# Tuning an antibody Fv against a PadR family regulator

The target is a PadR family DNA-binding transcriptional regulator from Bacteroidota, possibly one domain of the full protein. All structures and outcomes here come from computation, not experiment.

Target sequence: MSSSKLLKGSLATIVLRLLEENDRMYGYEITQKVKELTAGEFKITEGALYPTLHKLEAEGLLTTETQPVDGRVRKYYSLTKEGNAAARSKVTELEEFIISLQKVLNPKLGLG

Starting Fv: VH: EVQLQQSGTVLARPGASVKMSCEASGYTYPDPQIHWVKQRPGQGLEWIGAIVPEEGITSYIQKFKGKAKLTAVTSTTSVYMELSSLTNEDSAVYYCTLYNDDLGDEYWGQGTLVTVSA VL: EIVLTQSPVTLSVTPGDSVSLSCRASRDVGDMLHWFQQTSHESPRLLIKYADELASGIPSRFSGSGSGTDFTLSINSVETEDFGMYFCQQDGFSPVTFGGGTKLEIK

The predicted pose of the binder on its target:
């Protein structure tokens, strides 16, 4: 459960990373991909995902395309050029944060 | 609070057309979808199609292409479904739903009863 | 077309009982399976989305499980307002299809 709270703080970065690796996705595909990559340990709820998607779109980092699909309509998300750049930057920021946390949690490594 | 109001009961003869309405209110997001579902007594629920009123995008399952026509009033979630060339098989309750694509939530109208009889 | 087979057709219980309703798909639909409730004289409402996610505003006595072809809706401690029809729906394959329903009735 504490892992899920930590993931909330990183959700935008996770979304940008997944869309960098895939041409386009709709919201449910994003939740399933996270579940798959973490072997079910982390589950993003739709209540957390969709506000994040709208924020990223409003910031110009995502674009959307709405398509009819045999009686249904689906909204796909993909990265803009600005979104691709933001994905690399935010992943770097997160990696640096994780390294800093490791130093706090493993002080024996910091003595060397 | 989200509410959907559908138009009242329709009595029609075979071969005629009917047009029914669905008006959504109380929602707070900008681009909802309206779905349509048919329920015949004793035969359960059957999907018809969808419209995004703001974009005018429609989609139908194959069975209802040419039978149903979805239209919308610009800048509202007031939509219409027209059923053409009515037969006894079209006698049913027709529901509209308001679908929030971003949250996956769905709210149903009260239904419109259509009765087709000679 | 994906056929959804619901069982039992009718289930008679006393308030306070816990129950499970089954939906079996003719093909693997992953978790693209949703549950709806239709009480007397009312329109359906969404209970469970994507096999196991509780819809907004639905009491926690409802839960869903399963994936692939076998799905279960569970109601823990049935209340008087829970009696009515329960339908499953798949939207993993076109066209979107519904099961025939299970009637939950008071014993």
């Amino acid at each position: 459960m504490s892992s899920s709270k930590l993931l909330k703080g990183s959700l935008a970065t996770i979304v940008l990373r997944l869309l960098e690796e895939n041409d386009r996705m709709y919201g449910y595909e994003i939740t399933q991909k996270v579940k798959e990559l973490t072997a079910g340990e982390f589950k993003i709820t739709e209540g957390a995902l969709y506000p994040t998607l709208h924020k990223l779109e409003a910031e110009g980092l995502l674009t959307t395309e709405t398509q009819p699909v045999d009686g249904r309509v689906r909204k796909y998300y993909s990265l803009t050029k600005e979104g691709n750049a933001a994905a690399r930057s935010k992943v770097t920021e997160l990696e640096e944060f994780i390294i800093s946390l490791q130093k706090v949690l493993n002080p024996k490594l910091g003595l060397g | 609070e989200v509410q959907l109001q559908q138009s009242g009961t329709v009595l029609a003869r075979p071969g005629a057309s009917v047009k029914m309405s669905c008006e959504a209110s109380g929602y707070t997001y900008p681009d909802p979808q309206i779905h349509w579902v048919k329920q015949r007594p004793g035969q359960g629920l059957e999907w018809i199609g969808a419209i995004v009123p703001e974009e005018g995008i429609t989609s139908y399952i194959q069975k209802f292409k040419g039978k149903a026509k979805l239209t919308a009033v610009t800048s509202t979630t007031s939509v219409y479904m027209e059923l053409s060339s009515l037969t006894n098989e079209d006698s049913a309750v027709y529901y509209c739903t308001l679908y929030n694509d971003d949250l996956g939530d769905e709210y149903w109208g009260q239904g419109t009863l259509v009765t087709v009889s000679a | 077309e994906i056929v959804l087979t619901q069982s039992p057709v009718t289930l008679s219980v006393t308030p306070g009982d816990s129950v499970s309703l089954s939906c079996r798909a003719s093909r693997d639909v992953g978790d693209m399976l949703h549950w709806f409730q239709q009480t007397s004289h009312e329109s359906p409402r969404l209970l469970i989305k994507y096999a196991d996610e509780l819809a907004s505003g639905i009491p926690s006595r409802f839960s869903g499980s399963g994936s692939g072809t076998d799905f279960t809706l569970s109601i823990n401690s049935v209340e008087t307002e829970d009696f009515g029809m329960y339908f499953c729906q798949q939207d993993g394959f076109s066209p979107v299809t519904f099961g025939g329903g299970t009637k939950l009735e008071i014993k």

Numbering is sequential along each chain. H: and L: mark the binder's heavy and light chains, and unprefixed residues belong to the target.

The starting design straddles a target hairpin running from Thr66 to Tyr77. H:Trp47, H:Ser59 and H:Tyr60 hydrogen-bond to the backbone at its tip, around Gly71, while H:Gln33, H:Val52 and H:Ile57 cover Val73. Salt bridges join L:Asp91 to Arg72, H:Asp31 to Lys75 and L:Asp52 to Lys43. On the neighbouring helices, CDR-L1 and CDR-L2 meet Tyr28 and Glu46, and H:Asp102 lies against Tyr50.

## 1. H:D31L and L:D31Y

With H:D31L and L:D31Y together, predicted affinity falls below that of the starting design, which remains the running best. H:Asp31 pairs with Lys75 and L:Asp31 hydrogen-bonds to Tyr28, so two polar contacts are traded for bulkier, uncharged side chains. The variant yields no reliable placement, and neither substitution can be singled out.

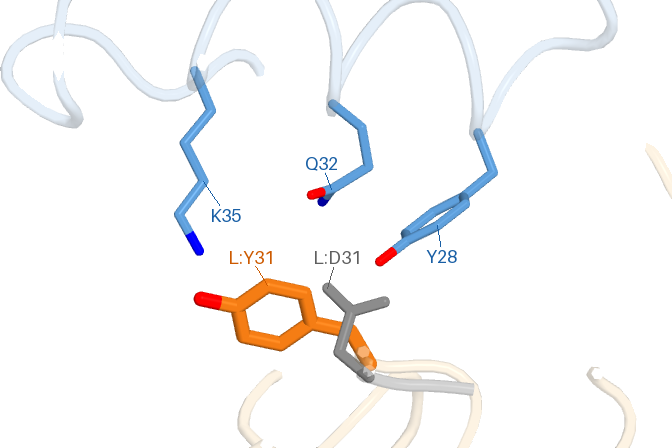
L:D31Y overlaid on the earlier pose near Tyr28, Gln32 and Lys35, with the old side chain gray, the new one orange and target residues blue. The close-ups each come from a single predicted structure, whose polar contacts are dashed; the text counts only contacts that most of the models share.

## 2. L:G30N and L:M32E

With L:G30N and L:M32E installed, the Fv is predicted to be a superior binder, and both are carried forward. L:Asn30 grazes Tyr28, where glycine made no lasting contact, and L:Glu32 rests against that ring as methionine did. H:Ala50 reaches Arg72, while the H:Asp31 bridge to Lys75 disappears. An acid may suit the nearby Arg74, but this variant cannot divide the credit.

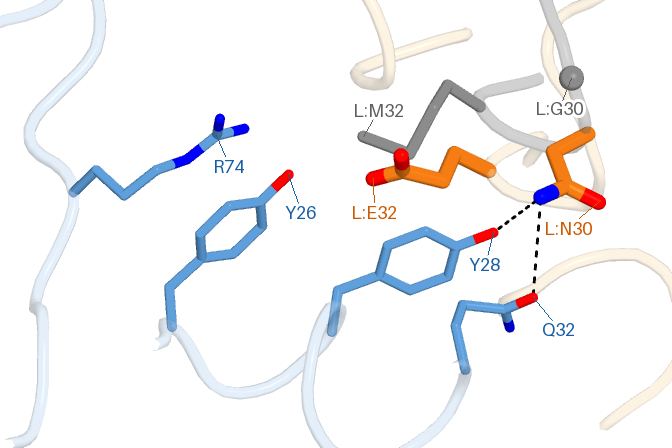
L:M32E and L:G30N with Tyr26, Tyr28, Gln32 and Arg74.

## 3. L:V96S

The computed verdict on L:V96S is detrimental, so valine stays. In CDR-L3, it lies against Arg72, which the smaller serine hardly reaches. H:Trp47 also loses its hold on Gly71, and a new bridge from L:Lys49 to Glu46 does not compensate. Valine probably supplies a useful nonpolar surface for the arginine's long side chain.

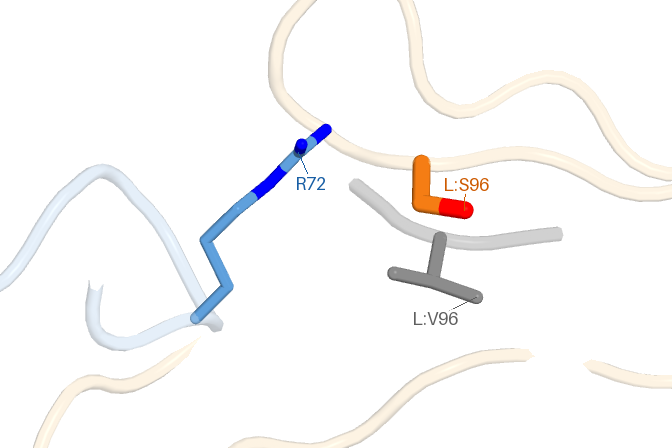
L:V96S beside Arg72.

## 4. L:D31G

For L:D31G, the predicted call is enhanced binding, and the variant becomes the running best. The aspartate touches and hydrogen-bonds to Tyr28, whereas glycine bonds to it through the backbone. In CDR-H3, H:Asp101 gains a hydrogen bond to the Lys75 backbone and H:Asp102 engages Tyr50 and Tyr77, although L:Asp91 loses its Arg72 salt bridge. Removing the side chain may let the Fv settle more comfortably.

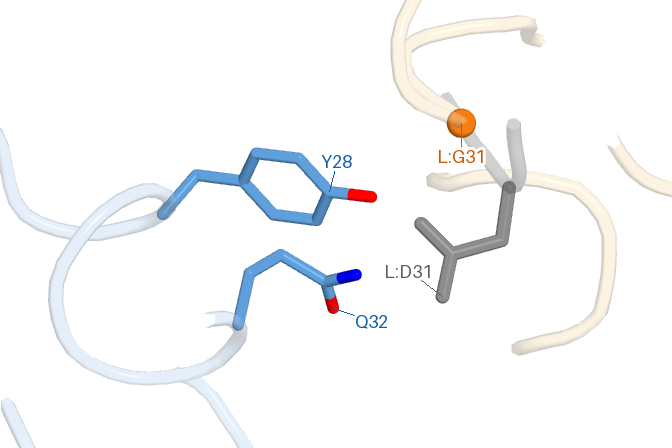
L:D31G near Tyr28 and Gln32.

## 5. L:S94G

Swapping in L:S94G is expected to leave an equally good binder, and the running best stands. Serine hydrogen-bonds to Arg72 and the Val69 backbone, while glycine only skims Asp70. New contacts from H:Ala50 to Gly71 and from L:Pro95 to Asp70 may offset the loss.

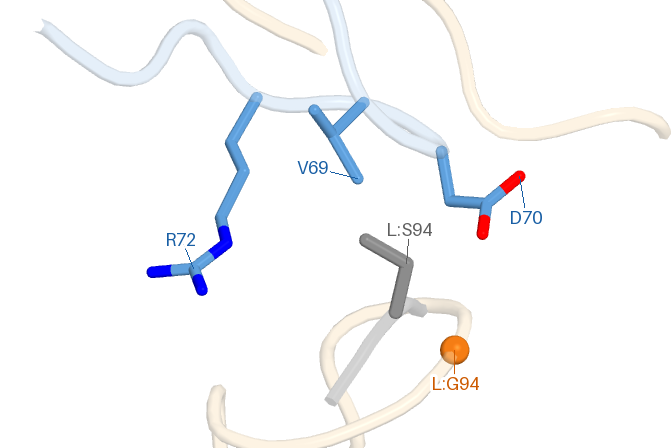
L:S94G with Val69, Asp70 and Arg72.

## 6. L:E32L

The modelled consequence of L:E32L is a large loss, so glutamate stays. In the running best, L:Glu32 forms a salt bridge with Arg74, hydrogen-bonds to Tyr26 and lies against both Tyr26 and Tyr28. Leucine keeps only the Tyr28 contact, much like the original methionine. This position appears to need the carboxylate's polar bonds as well as nonpolar contact.

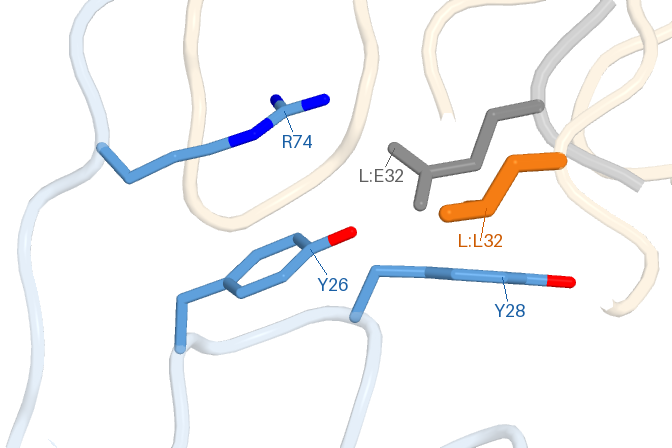
L:E32L among Tyr26, Tyr28 and Arg74.

## 7. H:S59T

With H:S59T, predicted affinity holds at about the level of the running best, which keeps serine. This CDR-H2 residue hydrogen-bonds to the backbone of Asp70, Gly71 and Arg72. Threonine retains only the Gly71 bond but adds contact with Arg72, suggesting that a small hydroxyl side chain can carry an extra methyl here.

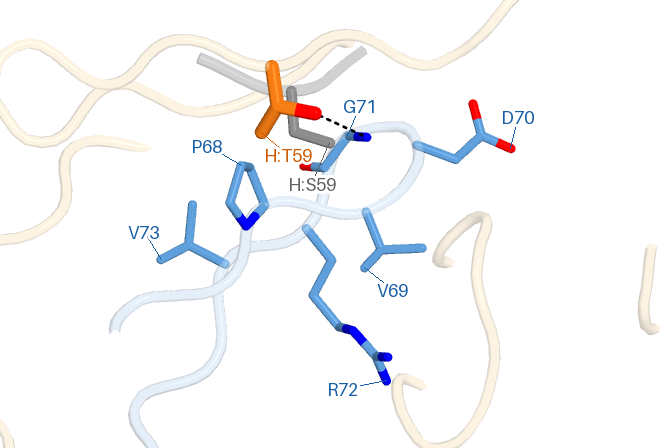
H:S59T against the stretch from Pro68 to Val73.

## 8. H:D101S and H:L103I

With H:D101S and H:L103I installed, the Fv should prove an equivalent binder by prediction, and neither is kept. Serine gives up the aspartate's hydrogen bond to the Lys75 backbone. Isoleucine preserves leucine's contact with Tyr50 and extends to Glu46 and Gly47. The two effects may cancel, or both may be small.

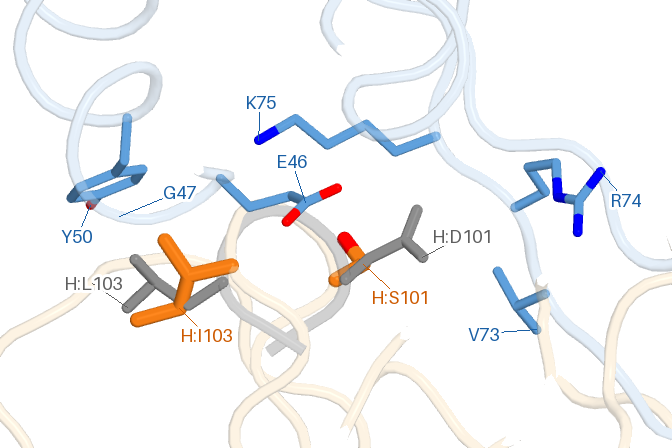
H:L103I and H:D101S with Glu46, Gly47, Tyr50 and Lys75.

## 9. L:D91S and L:G92Q

The L:D91S and L:G92Q variant is computed to be inconsequential, and the running best is unchanged. L:Asp91 now bonds to Arg72 and Arg74 through its own backbone, which serine does equally well. L:Gln92 adds a backbone bond to Arg72. Main-chain contacts probably explain why these side chains can be exchanged.

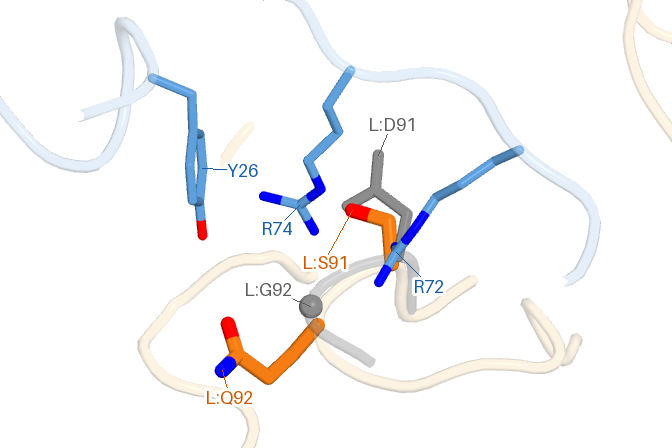
L:D91S and L:G92Q near Tyr26, Arg72 and Arg74.

## 10. L:F93K

For L:F93K, the prediction is essentially no effect on binding, so phenylalanine remains. The ring only brushes Arg72, and lysine finds no persistent partner. L:Ser94 loses its bond to Val69 without evident cost. Position L:93 seems peripheral to the interface.

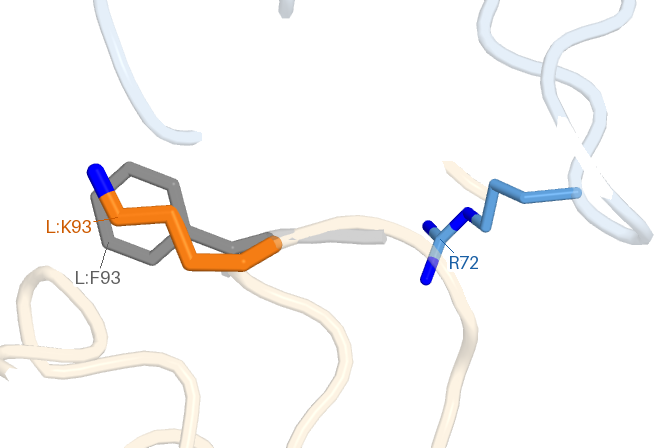
L:F93K near Arg72.

## 11. H:N100H

Swapping in H:N100H leaves the Fv about as good a binder in the model, and it is not adopted. Histidine sits against Tyr50, which asparagine scarcely reaches, and L:Tyr50 gains a hydrogen bond to Glu46. Contacts with Thr66 and Asp70 fall away elsewhere, perhaps balancing the gains.

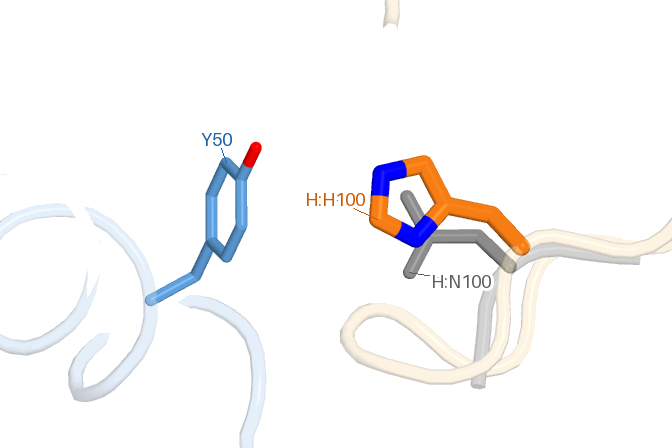
H:N100H beside Tyr50.

## 12. L:G31F

L:G31F brings a predicted loss in complex formation, so glycine stays. Phenylalanine reaches Gln32, but the backbone bonds to Tyr28 from both L:Gly31 and L:Asn30 vanish. Since glycine also outperforms aspartate, the likely reading is that a side chain here hinders the loop's close approach to Tyr28.

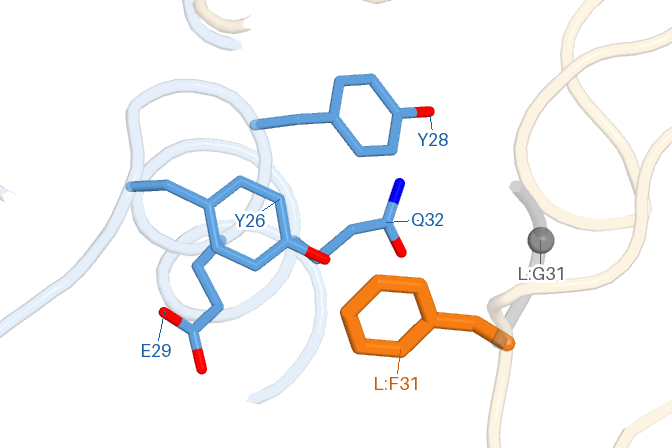
L:G31F with Tyr26, Tyr28, Glu29 and Gln32.

## 13. H:Y29L and H:D102Y

With H:Y29L and H:D102Y, predicted affinity drops relative to the running best, and both are discarded. H:Leu29 meets Glu46 and Tyr50, where tyrosine only grazed the latter. H:Tyr102 keeps contact with Tyr50 and Tyr77 and reaches Gly27, Tyr28 and Leu53, but forfeits the aspartate's salt bridge to Lys75. The Fv shifts, breaking hydrogen bonds to Gly71 and Thr66. The added contact may come at the hairpin's expense, though neither substitution is tested alone.

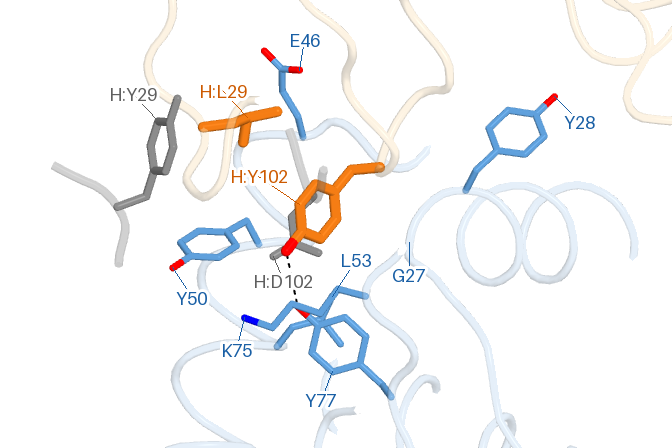
H:D102Y and H:Y29L with Tyr28, Glu46, Tyr50, Lys75 and Tyr77.

## 14. H:S59W

With H:S59W installed, the Fv is predicted to be a far inferior binder, and serine is retained. Serine nestles against Pro68 and Gly71 and bonds to the hairpin backbone, whereas the tryptophan variant has no dependable binding position. Given that threonine is tolerated, the indole is probably too large, and it also lacks the hydroxyl.

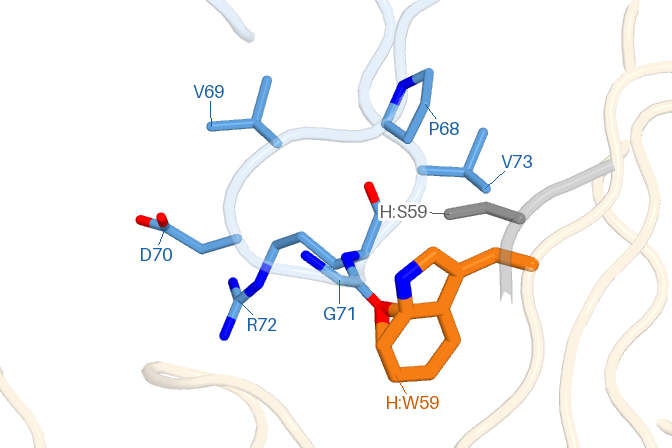
H:S59W at the stretch from Pro68 to Val73.

## 15. L:E53R

The computed verdict on L:E53R is beneficial, making this variant the running best. In CDR-L2, glutamate sits close to the like-charged Glu46, and arginine forms a salt bridge with it instead. Turning repulsion into attraction plausibly explains the gain, despite H:Ser59 losing its bond to Asp70.

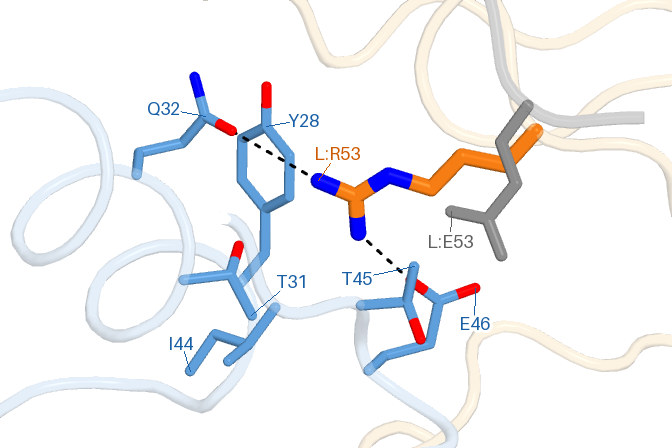
L:E53R with Tyr28, Thr45 and Glu46.

## 16. L:F93E

For L:F93E, the predicted call is no real change in binding, and phenylalanine stays. Glutamate, like the ring it replaces, only brushes Arg72 and forms no salt bridge. With lysine also making little difference, this position appears indifferent to charge.

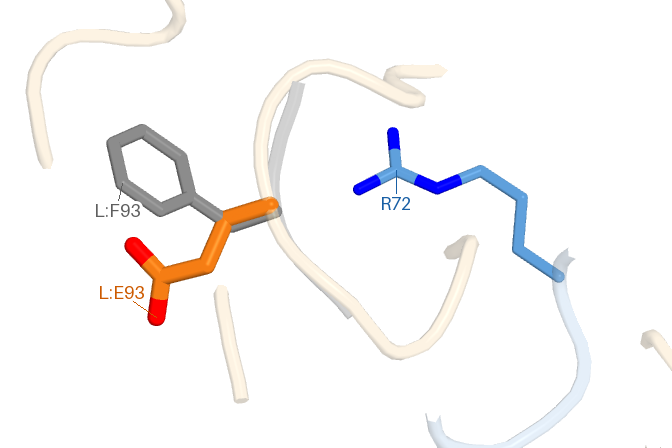
L:F93E near Arg72.

## 17. L:R53P and L:S94R

Swapping in L:R53P and L:S94R is expected to leave a much weaker binder, so the running best stands. No trustworthy arrangement of the complex emerges. Proline cannot make the Glu46 salt bridge and may distort CDR-L2. Arginine replaces a small serine that bonds to the Val69 backbone, bringing bulk and positive charge near Arg72. Either or both could be responsible.

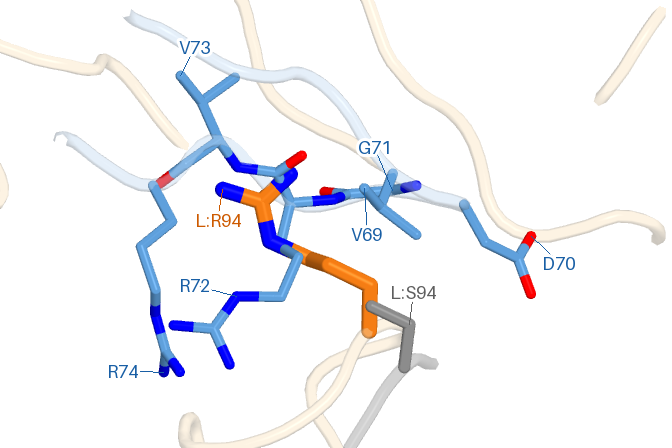
L:S94R overlaid on the earlier pose along Val69 to Arg74.

## 18. H:D101M

The modelled consequence of H:D101M is a loss, so aspartate remains. Methionine touches Thr66 and Lys75 but drops the hydrogen bond to the Lys75 backbone, and H:Asp102 loses some contact with Tyr77. Serine also lacked that bond and was tolerated alongside H:L103I, so methionine's length or nonpolar character may matter too.

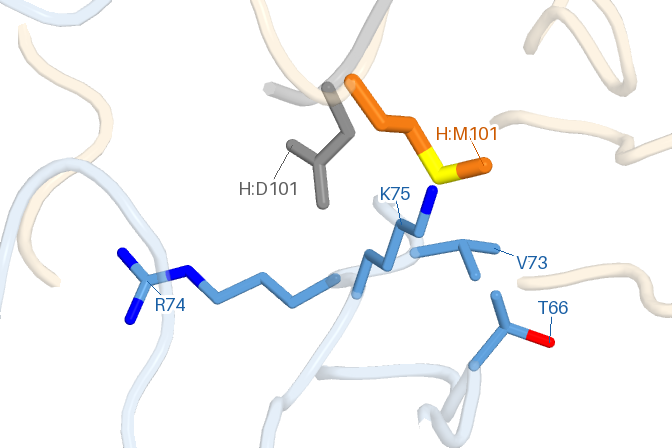
H:D101M with Thr66, Val73, Arg74 and Lys75.

## The final design and what the target favors

The best design overall is variant 15, carrying L:G30N, L:D31G, L:M32E and L:E53R. It is predicted to bind far better than the start, with moderate confidence in the modelled interface.

Final Fv: VH: EVQLQQSGTVLARPGASVKMSCEASGYTYPDPQIHWVKQRPGQGLEWIGAIVPEEGITSYIQKFKGKAKLTAVTSTTSVYMELSSLTNEDSAVYYCTLYNDDLGDEYWGQGTLVTVSA VL: EIVLTQSPVTLSVTPGDSVSLSCRASRDVNGELHWFQQTSHESPRLLIKYADRLASGIPSRFSGSGSGTDFTLSINSVETEDFGMYFCQQDGFSPVTFGGGTKLEIK

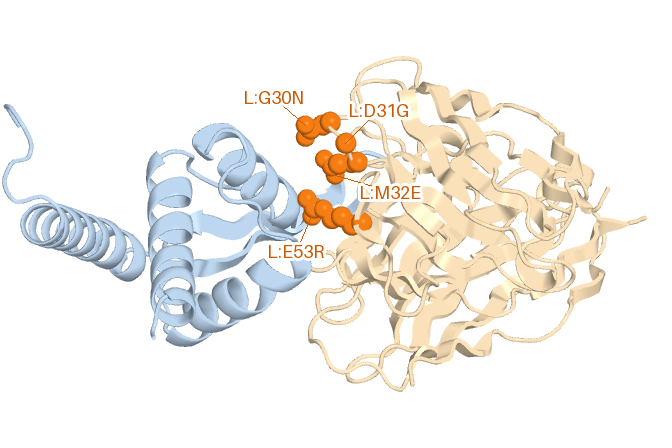
The whole final complex, with the target pale blue, the binder pale orange and side chains that differ from the start as orange spheres.

The predictions favor a close fit around the hairpin. H:Trp47, H:Ser59 and H:Tyr60 hold the Gly71 backbone, and H:59 needs a small hydroxyl side chain, serine or threonine. Valine at L:96 supports Arg72, while H:Gln33 and H:Val52 cover Val73.

They also favor well-placed complementary charges: glutamate at L:32 for Arg74 and Tyr26, and arginine at L:53, alongside L:Lys49, for Glu46. Aspartates at H:101 and H:102 suit the Lys75 region, though the evidence for H:102 comes from a paired substitution. At L:31, glycine is preferred, apparently letting the CDR-L1 backbone reach Tyr28. Positions L:91 to L:93 and H:100 tolerate the substitutions tried without improving.

The predictions argue against bulk at H:59 or L:31, a purely nonpolar side chain at L:32, methionine at H:101, shrinking L:Val96 to serine, and an acid at L:53 facing Glu46.